# Shaping a nanobody against desulfoferrodoxin

Desulfoferrodoxin is a non-heme iron protein that helps anaerobic microbes dispose of superoxide.

Target sequence: MPNQLEVYKCTHCGNIVEVLHGGGASLVCCGENMKLMKEGSTDGAMEKHVPVIEKIDGGYKVSVGSVAHPMDENHYIQWIELLAGDQSLTCFLKPGDKPEAVFKTDAEKVTAREYCNLHGHWKAEN

Starting nanobody: QVQLVETGGGLVQAGGSLRLSCAASGNIDRIDYMGWYRQAPGKQRELVAAINSKGNTVYADSVQGRFTISRDNAKNAVYLQMNSLTPEDTAVYFCNANVIERDEEDTIHDYWGQGTQVTVSS

Folding the sequences together gives this model.
């Protein structure tokens, strides 16, 4: 059953959704249940995929990862998300961008998430 | 070369707690992540928790909220506090450290402890 902030992907068309509110029913796309993209559930390299959170003046810089992830047309980080209190802050990325984002927040405890088009969903906490 | 020495494994009843410790020595200035993996008989080794030099943490879903990883950079040590243990947590736990060489390829070297047995009885 879908829960808030879960990310689902259709394995046929590639649609990706993030759940804002779970209504209890399964998510269906292209005639099949969408796949839950759990953080850290793929065999990608941790050093390239686990986001690195750095405190900066007024917020955080998030880099993907401790070894910079490729940002190629066929292999790149699609977005970086910072979960900060009751907010979700998202920075969408394109091939050729640096795999990083800056977020402004007063929150002291944050979770960073990122999605790689080939290696799925990953997270880290400060 | 990095050497890892684990302590703290043992036998515990379900619902109990254990604390694992791992100390790194040798060429320790370049360690990025330290953490714990586990392997139950007949299963693949899986990540339990990892922590980088900035204190950012990752947990497997199965241990989130029950286990806490911490790191003492001055001692080059990592600790795993394991609470609310269940028989499914029974495994050999391996300390891991990785070193990232900042060369053209950003070569990654992983180092492993010998493993410590954790057994959770019902």
């Amino acid at each position: 059953m879908p829960n808030q902030l879960e990310v689902y992907k259709c394995t046929h068309c590639g649609n990706i959704v993030e759940v804002l509110h779970g209504g209890g029913a399964s998510l269906v796309c292209c005639g099949e249940n969408m796949k839950l993209m759990k953080e850290g559930s793929t065999d990608g390299a941790m050093e390239k995929h686990v986001p690195v959170i750095e405190k900066i003046d007024g917020g955080y810089k998030v880099s993907v990862g401790s070894v910079a992830h490729p940002m190629d047309e066929n292999h790149y980080i699609q977005w970086i998300e910072l979960l900060a209190g009751d907010q979700s802050l998202t920075c969408f990325l394109k091939p050729g961008d640096k795999p990083e984002a800056v977020f402004k927040t007063d929150a002291e405890k944050v979770t960073a998430r990122e999605y790689c088009n080939l290696h799925g969903h990953w997270k880290a906490e400060n | 070369q990095v050497q890892l020495v684990e302590t703290g494994g043992g036998l515990v009843q379900a619902g109990g707690s254990l604390r694992l410790s791992c100390a790194a020595s040798g060429n320790i200035d370049r360690i990025d992540y330290m953490g714990w993996y586990r392997q139950a008989p007949g299963k693949q080794r899986e990540l339990v928790a990892a922590i980088n030099s900035k204190g950012n943490t990752v947990y497997a879903d199965s241990v989130q909220g029950r286990f806490t990883i911490s790191r003492d950079n001055a001692k080059n040590a990592v600790y795993l506090q394991m609470n609310s243990l269940t028989p499914e947590d029974t495994a050999v736990y391996f300390c891991n450290a990785n070193v990232i060489e900042r060369d053209e390829e950003d070569t990654i070297h992983d180092y492993w402890g010998q493993g410590t047995q954790v057994t959770v009885s019902s």

The site spans the target's helical M46 and E47, loop residues V50, S66 and V67, and strand residues V52, I53, A124 and E125. The nanobody, numbered sequentially along its chain, meets the strands mainly with CDR2, and the helix and S66–V67 loop mainly with CDR1 and CDR3.

All structures and binding outcomes here are computed rather than measured. Each step modifies the baseline, the best design so far.

## Step 1: D106→Y

Relative to the baseline, D106→Y is predicted to weaken the association greatly. In CDR3, D106 rests against target V67, whereas the variant cannot be placed reliably. The aromatic ring may be too bulky here.

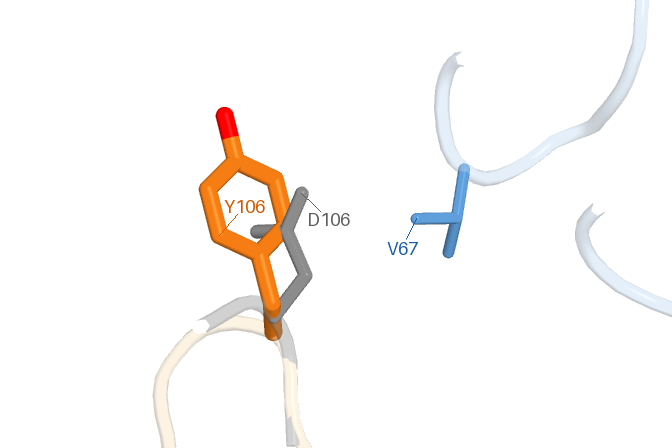
D106→Y beside target V67, with the old side chain gray, the new one orange and target residues blue. These views use one predicted model apiece and draw its polar contacts as dashes; only those that persist from model to model count as bonds in the text.

## Step 2: D32→Q/Y33→R/I108→T/D110→K

Carrying D32→Q/Y33→R/I108→T/D110→K, the binder is expected to attach far less firmly. In the baseline, D32 hydrogen-bonds to target S66, Y33 covers M46 and I108 touches E47. Reversing D110's charge near target E47 looks attractive, but any benefit may be swamped by making two packing residues more polar. No dependable pose emerges.

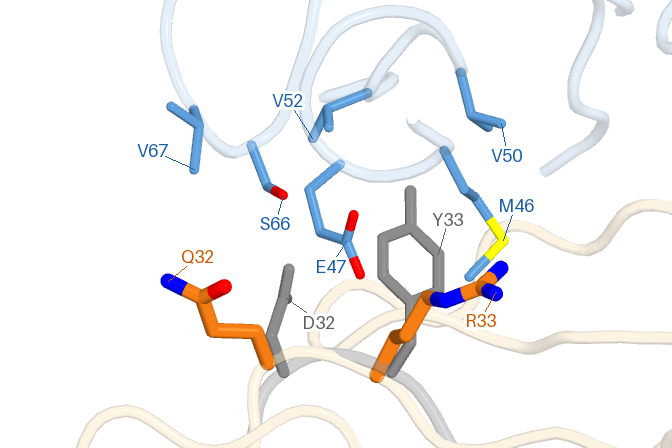
Y33→R and D32→Q overlaid on the baseline pose, near target M46, E47 and S66.

## Step 3: I100→R

Introduce I100→R and the prediction is essentially no shift in binding. This CDR3 isoleucine lies against target E47 and V67; arginine keeps V67 and hydrogen-bonds to the S66 backbone. Binder R102 loses its own bond to that backbone and N98 its bond to E47, while D110's unfavorable approach to E47 disappears. Gains and losses seem to cancel, and I100 stays.

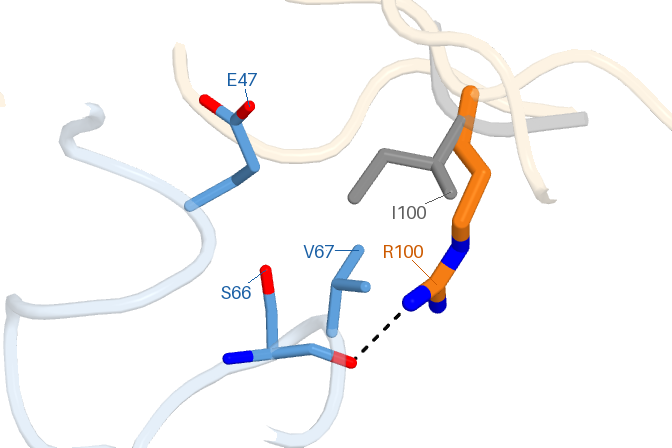
I100→R among target E47, S66 and V67.

## Step 4: G55→P/N56→H/R102→E/I108→L

G55→P/N56→H/R102→E/I108→L sharply weakens the modelled association, leaving no credible pose. G55 only grazes target E125 and N126, but proline could distort CDR2 just where N56 bonds to the target's I53 backbone. Glutamate also cannot donate R102's bond to S66. These effects cannot be separated.

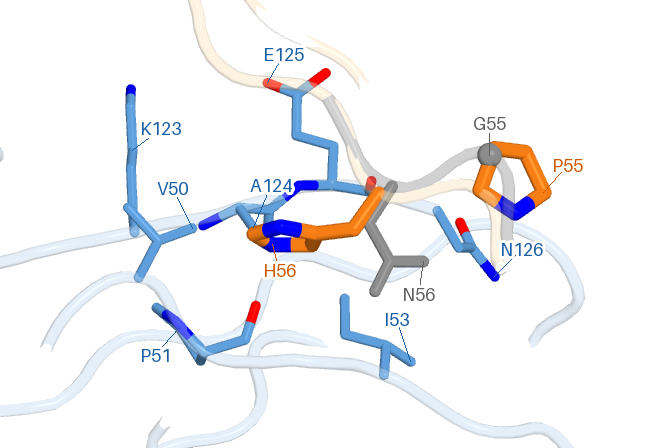
N56→H and G55→P overlaid on the baseline pose, near target I53, E125 and N126.

## Step 5: Y33→N/K54→I/T57→S/I100→T

With Y33→N/K54→I/T57→S/I100→T, the binder should hold much less firmly, according to the prediction. The placement becomes uncertain. Smaller polar residues at 33 and 100 plausibly give up nonpolar contact with target M46 and V67, although K54, against target V52, and T57, backbone-paired with E125, change too.

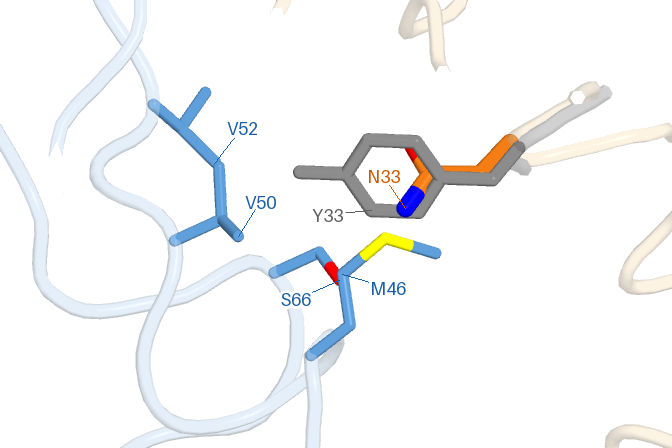
Y33→N overlaid on the baseline pose, near target M46, V50 and V52.

## Step 6: K54→R/N98→E/V99→I/R102→E

Make K54→R/N98→E/V99→I/R102→E and the result is a steep decline in predicted binding. N98 hydrogen-bonds to target E47, so glutamate there could set two carboxylates against each other. V99 has no consistent contact to lose. Repulsion is only a suspect, since there is no reliable pose and the residues facing target V52 and S66 also change.

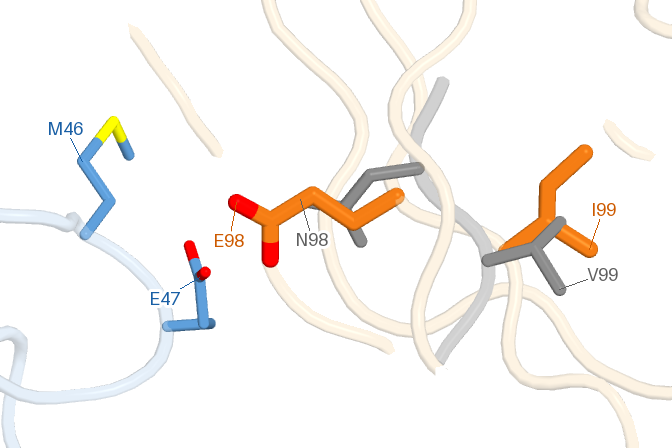
N98→E and V99→I near target M46 and E47.

## Step 7: D32→Y/Y33→H/N52→V/R102→Q

Against the baseline, D32→Y/Y33→H/N52→V/R102→Q greatly weakens the computed association. D32 and R102, both hydrogen-bonded to target S66, are replaced together, and a smaller, more polar ring takes over the position facing M46. N52 merely brushes target V52. The variant finds no convincing placement, perhaps because both CDR1 contacts are disturbed.

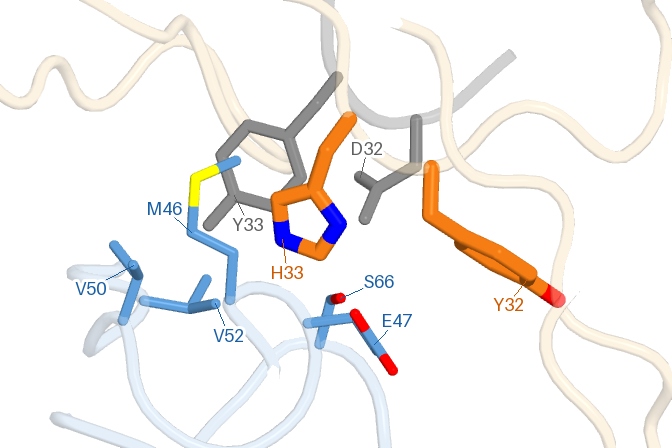
Y33→H and D32→Y near target M46, E47 and S66.

## Step 8: N56→Q/V58→L/I100→P/R102→K

Bearing N56→Q/V58→L/I100→P/R102→K, the binder is predicted to attach far more loosely, with no trustworthy pose. An extra carbon could misplace the amide at 56, which bonds to target I53, or crowd position 58 against target V50 and A124. Proline at 100 might equally reshape CDR3 beside V67.

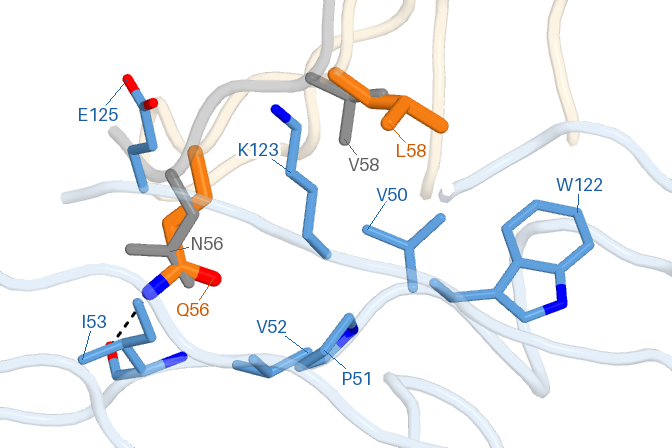
N56→Q and V58→L near target V50, I53 and E125.

## Step 9: T57→K

Introduce T57→K and predicted binding improves. This CDR2 position keeps its backbone-to-backbone hydrogen bond with target E125 and adds a bond to the backbone of N126, the target's last residue. Lysine's length and terminal amine probably supply the reach. Binder Y59 also settles against E125, and Y33 against E47. This becomes the baseline.

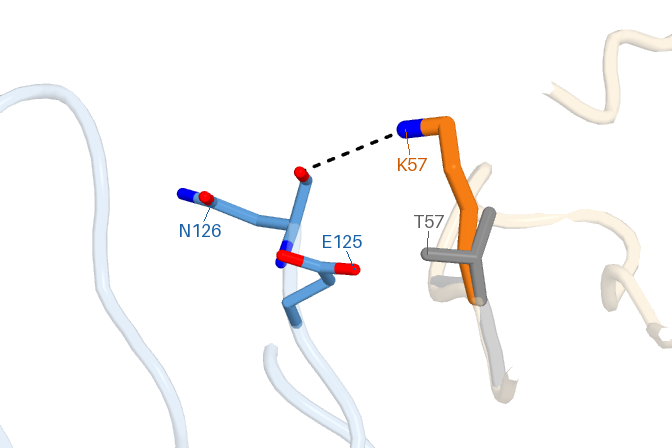
T57→K beside target E125 and N126.

## Step 10: K57→N

Compared with that baseline, K57→N weakens the predicted association. Backbone pairing with target E125 survives, but the N126 bond goes, along with the new Y59 and Y33 contacts. Binder I108 picks up target V67, apparently too little to compensate. Polarity alone seems insufficient at 57, so lysine stays.

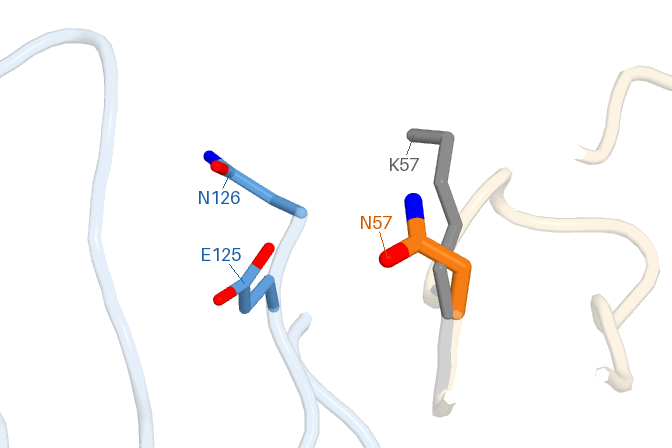
K57→N beside target E125 and N126.

## Step 11: I108→L

Carrying I108→L, the binder is expected to attach about as firmly. Either isomer leans on target E47 from CDR3. Binder Y33's contact and N98's hydrogen bond with E47 both lapse, suggesting that neither is critical. The baseline is unchanged.

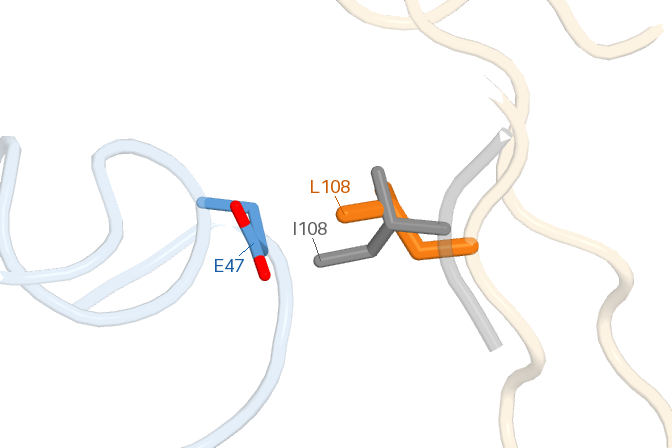
I108→L against target E47.

## Step 12: Y33→F/A50→V/R102→V/I108→V

Introduce Y33→F/A50→V/R102→V/I108→V and the model gives an improvement in binding. Without its hydroxyl, the ring at 33 packs against target M46 and V50 instead of M46 and E47. The binder's new V50, in CDR2, offers M46 a larger nonpolar side chain, and V108 still touches E47. V102 makes no lasting contact, so the bond to the S66 backbone goes, as does N98's to E47.

Better hydrophobic packing around M46 is a reasonable explanation, but no substitution can be credited individually. All four are carried forward.

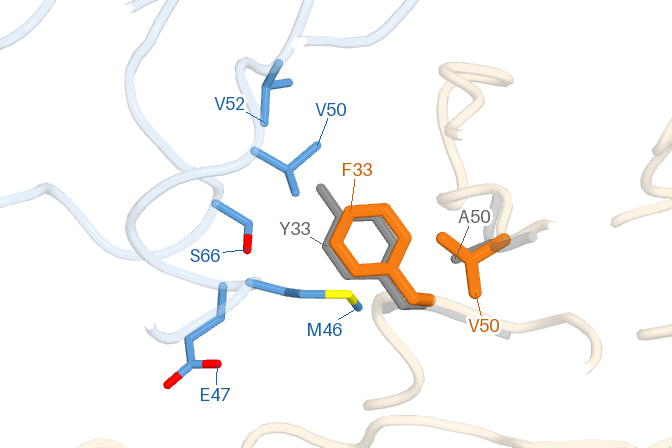
Y33→F and A50→V near target M46, E47 and V50.

## Step 13: D106→Q

Relative to the new baseline, D106→Q leaves the predicted association much the same. Glutamine touches target V67 as aspartate does, so the charge appears dispensable. Given the tyrosine result, size or shape may matter more. D106 remains.

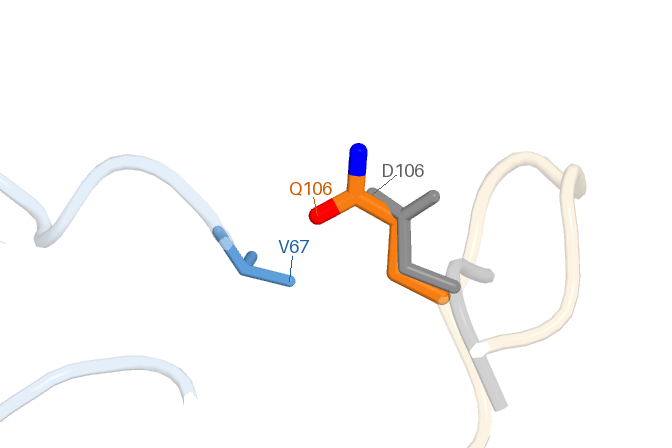
D106→Q beside target V67.

## Step 14: I100→L

With I100→L, the binder holds with roughly equal firmness in the model. Both residues pack against target V67, as arginine did earlier, suggesting that several aliphatic shapes will serve. Isoleucine is retained.

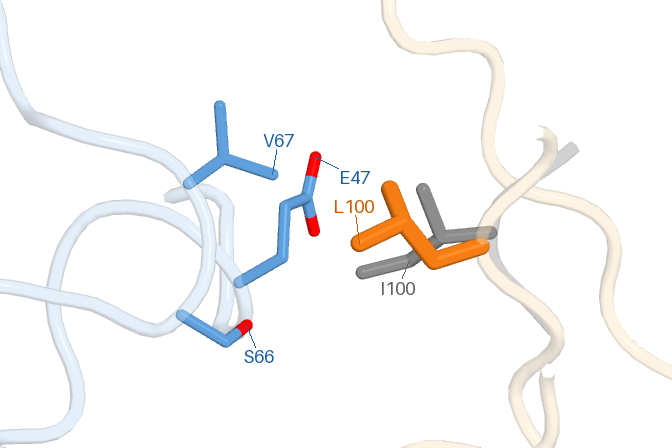
I100→L near target E47, S66 and V67.

## Step 15: F33→H/K54→R/N56→W/D106→K

Make F33→H/K54→R/N56→W/D106→K and expected binding declines sharply, with no reliable pose. In this baseline, K54 lies against target V52 and forms a salt bridge with E54, while N56 fits against V52 and I53 and bonds to the I53 backbone. Tryptophan may overfill that space, and histidine may suit M46 poorly. The shares of R54 and of K106, which replaces a V67 contact, are unknown.

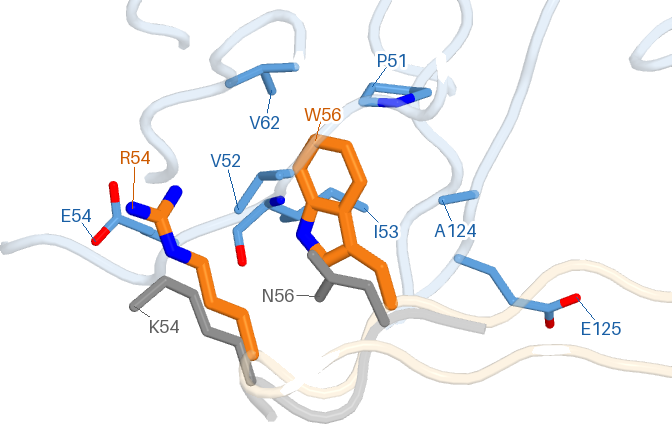
N56→W and K54→R overlaid on the baseline pose, near target V52, I53 and E54.

## Step 16: K57→T

Against the baseline, K57→T weakens the computed association. Threonine keeps the backbone pairing with target E125 but loses the N126 bond, and binder Y59 leaves E125. Lysine is therefore kept, even though it sits near the like charge of target K109.

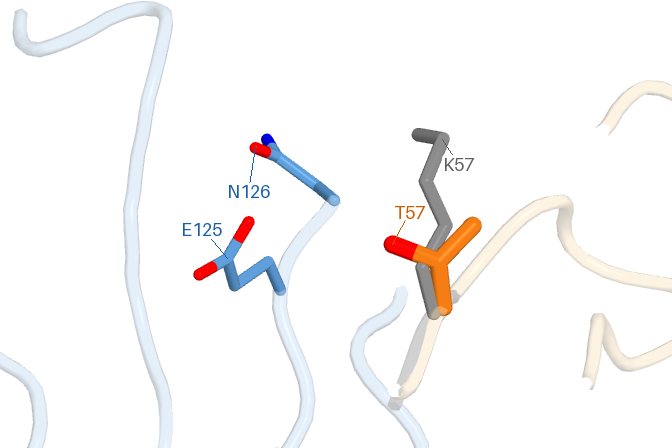
K57→T beside target E125 and N126.

## What the target wants

The best design comes from step 12 and carries Y33→F/A50→V/T57→K/R102→V/I108→V. It is predicted to bind far better than the start, with a confidently modelled interface.

Final nanobody: QVQLVETGGGLVQAGGSLRLSCAASGNIDRIDFMGWYRQAPGKQRELVAVINSKGNKVYADSVQGRFTISRDNAKNAVYLQMNSLTPEDTAVYFCNANVIEVDEEDTVHDYWGQGTQVTVSS

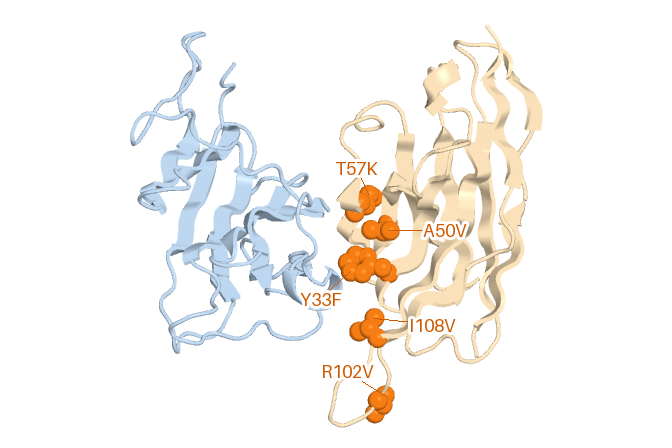
The final complex, with the target pale blue, the binder pale orange and side chains that differ from the start as orange spheres.

The predictions favor a CDR2 backbone paired with target E125 and a long hydrogen-bond donor at 57 reaching N126. Lysine there, preferred to threonine and asparagine, is the best-supported choice. Around it, the favored design keeps K54 against target E54, N56 against I53, V58 against V50 and A124, and Y59 against E125. Framework D61 and Q64 add polar links to target K38 and E125.

Target M46 appears to suit nonpolar partners, here binder F33 and V50, while binder D32 bonds to S66. CDR3 is more tolerant: aliphatic side chains serve at 100 and 108, against target V67 and E47, and aspartate or glutamine at 106. The hydrogen bonds from binder N98 and R102 seem expendable.

The predictions argue against tyrosine at 106 and short residues at 57. More tentatively, because they were tested only in combinations, they disfavor replacing N56, putting histidine, asparagine or arginine at 33, introducing proline into the contact loops, and adding an acid opposite target E47.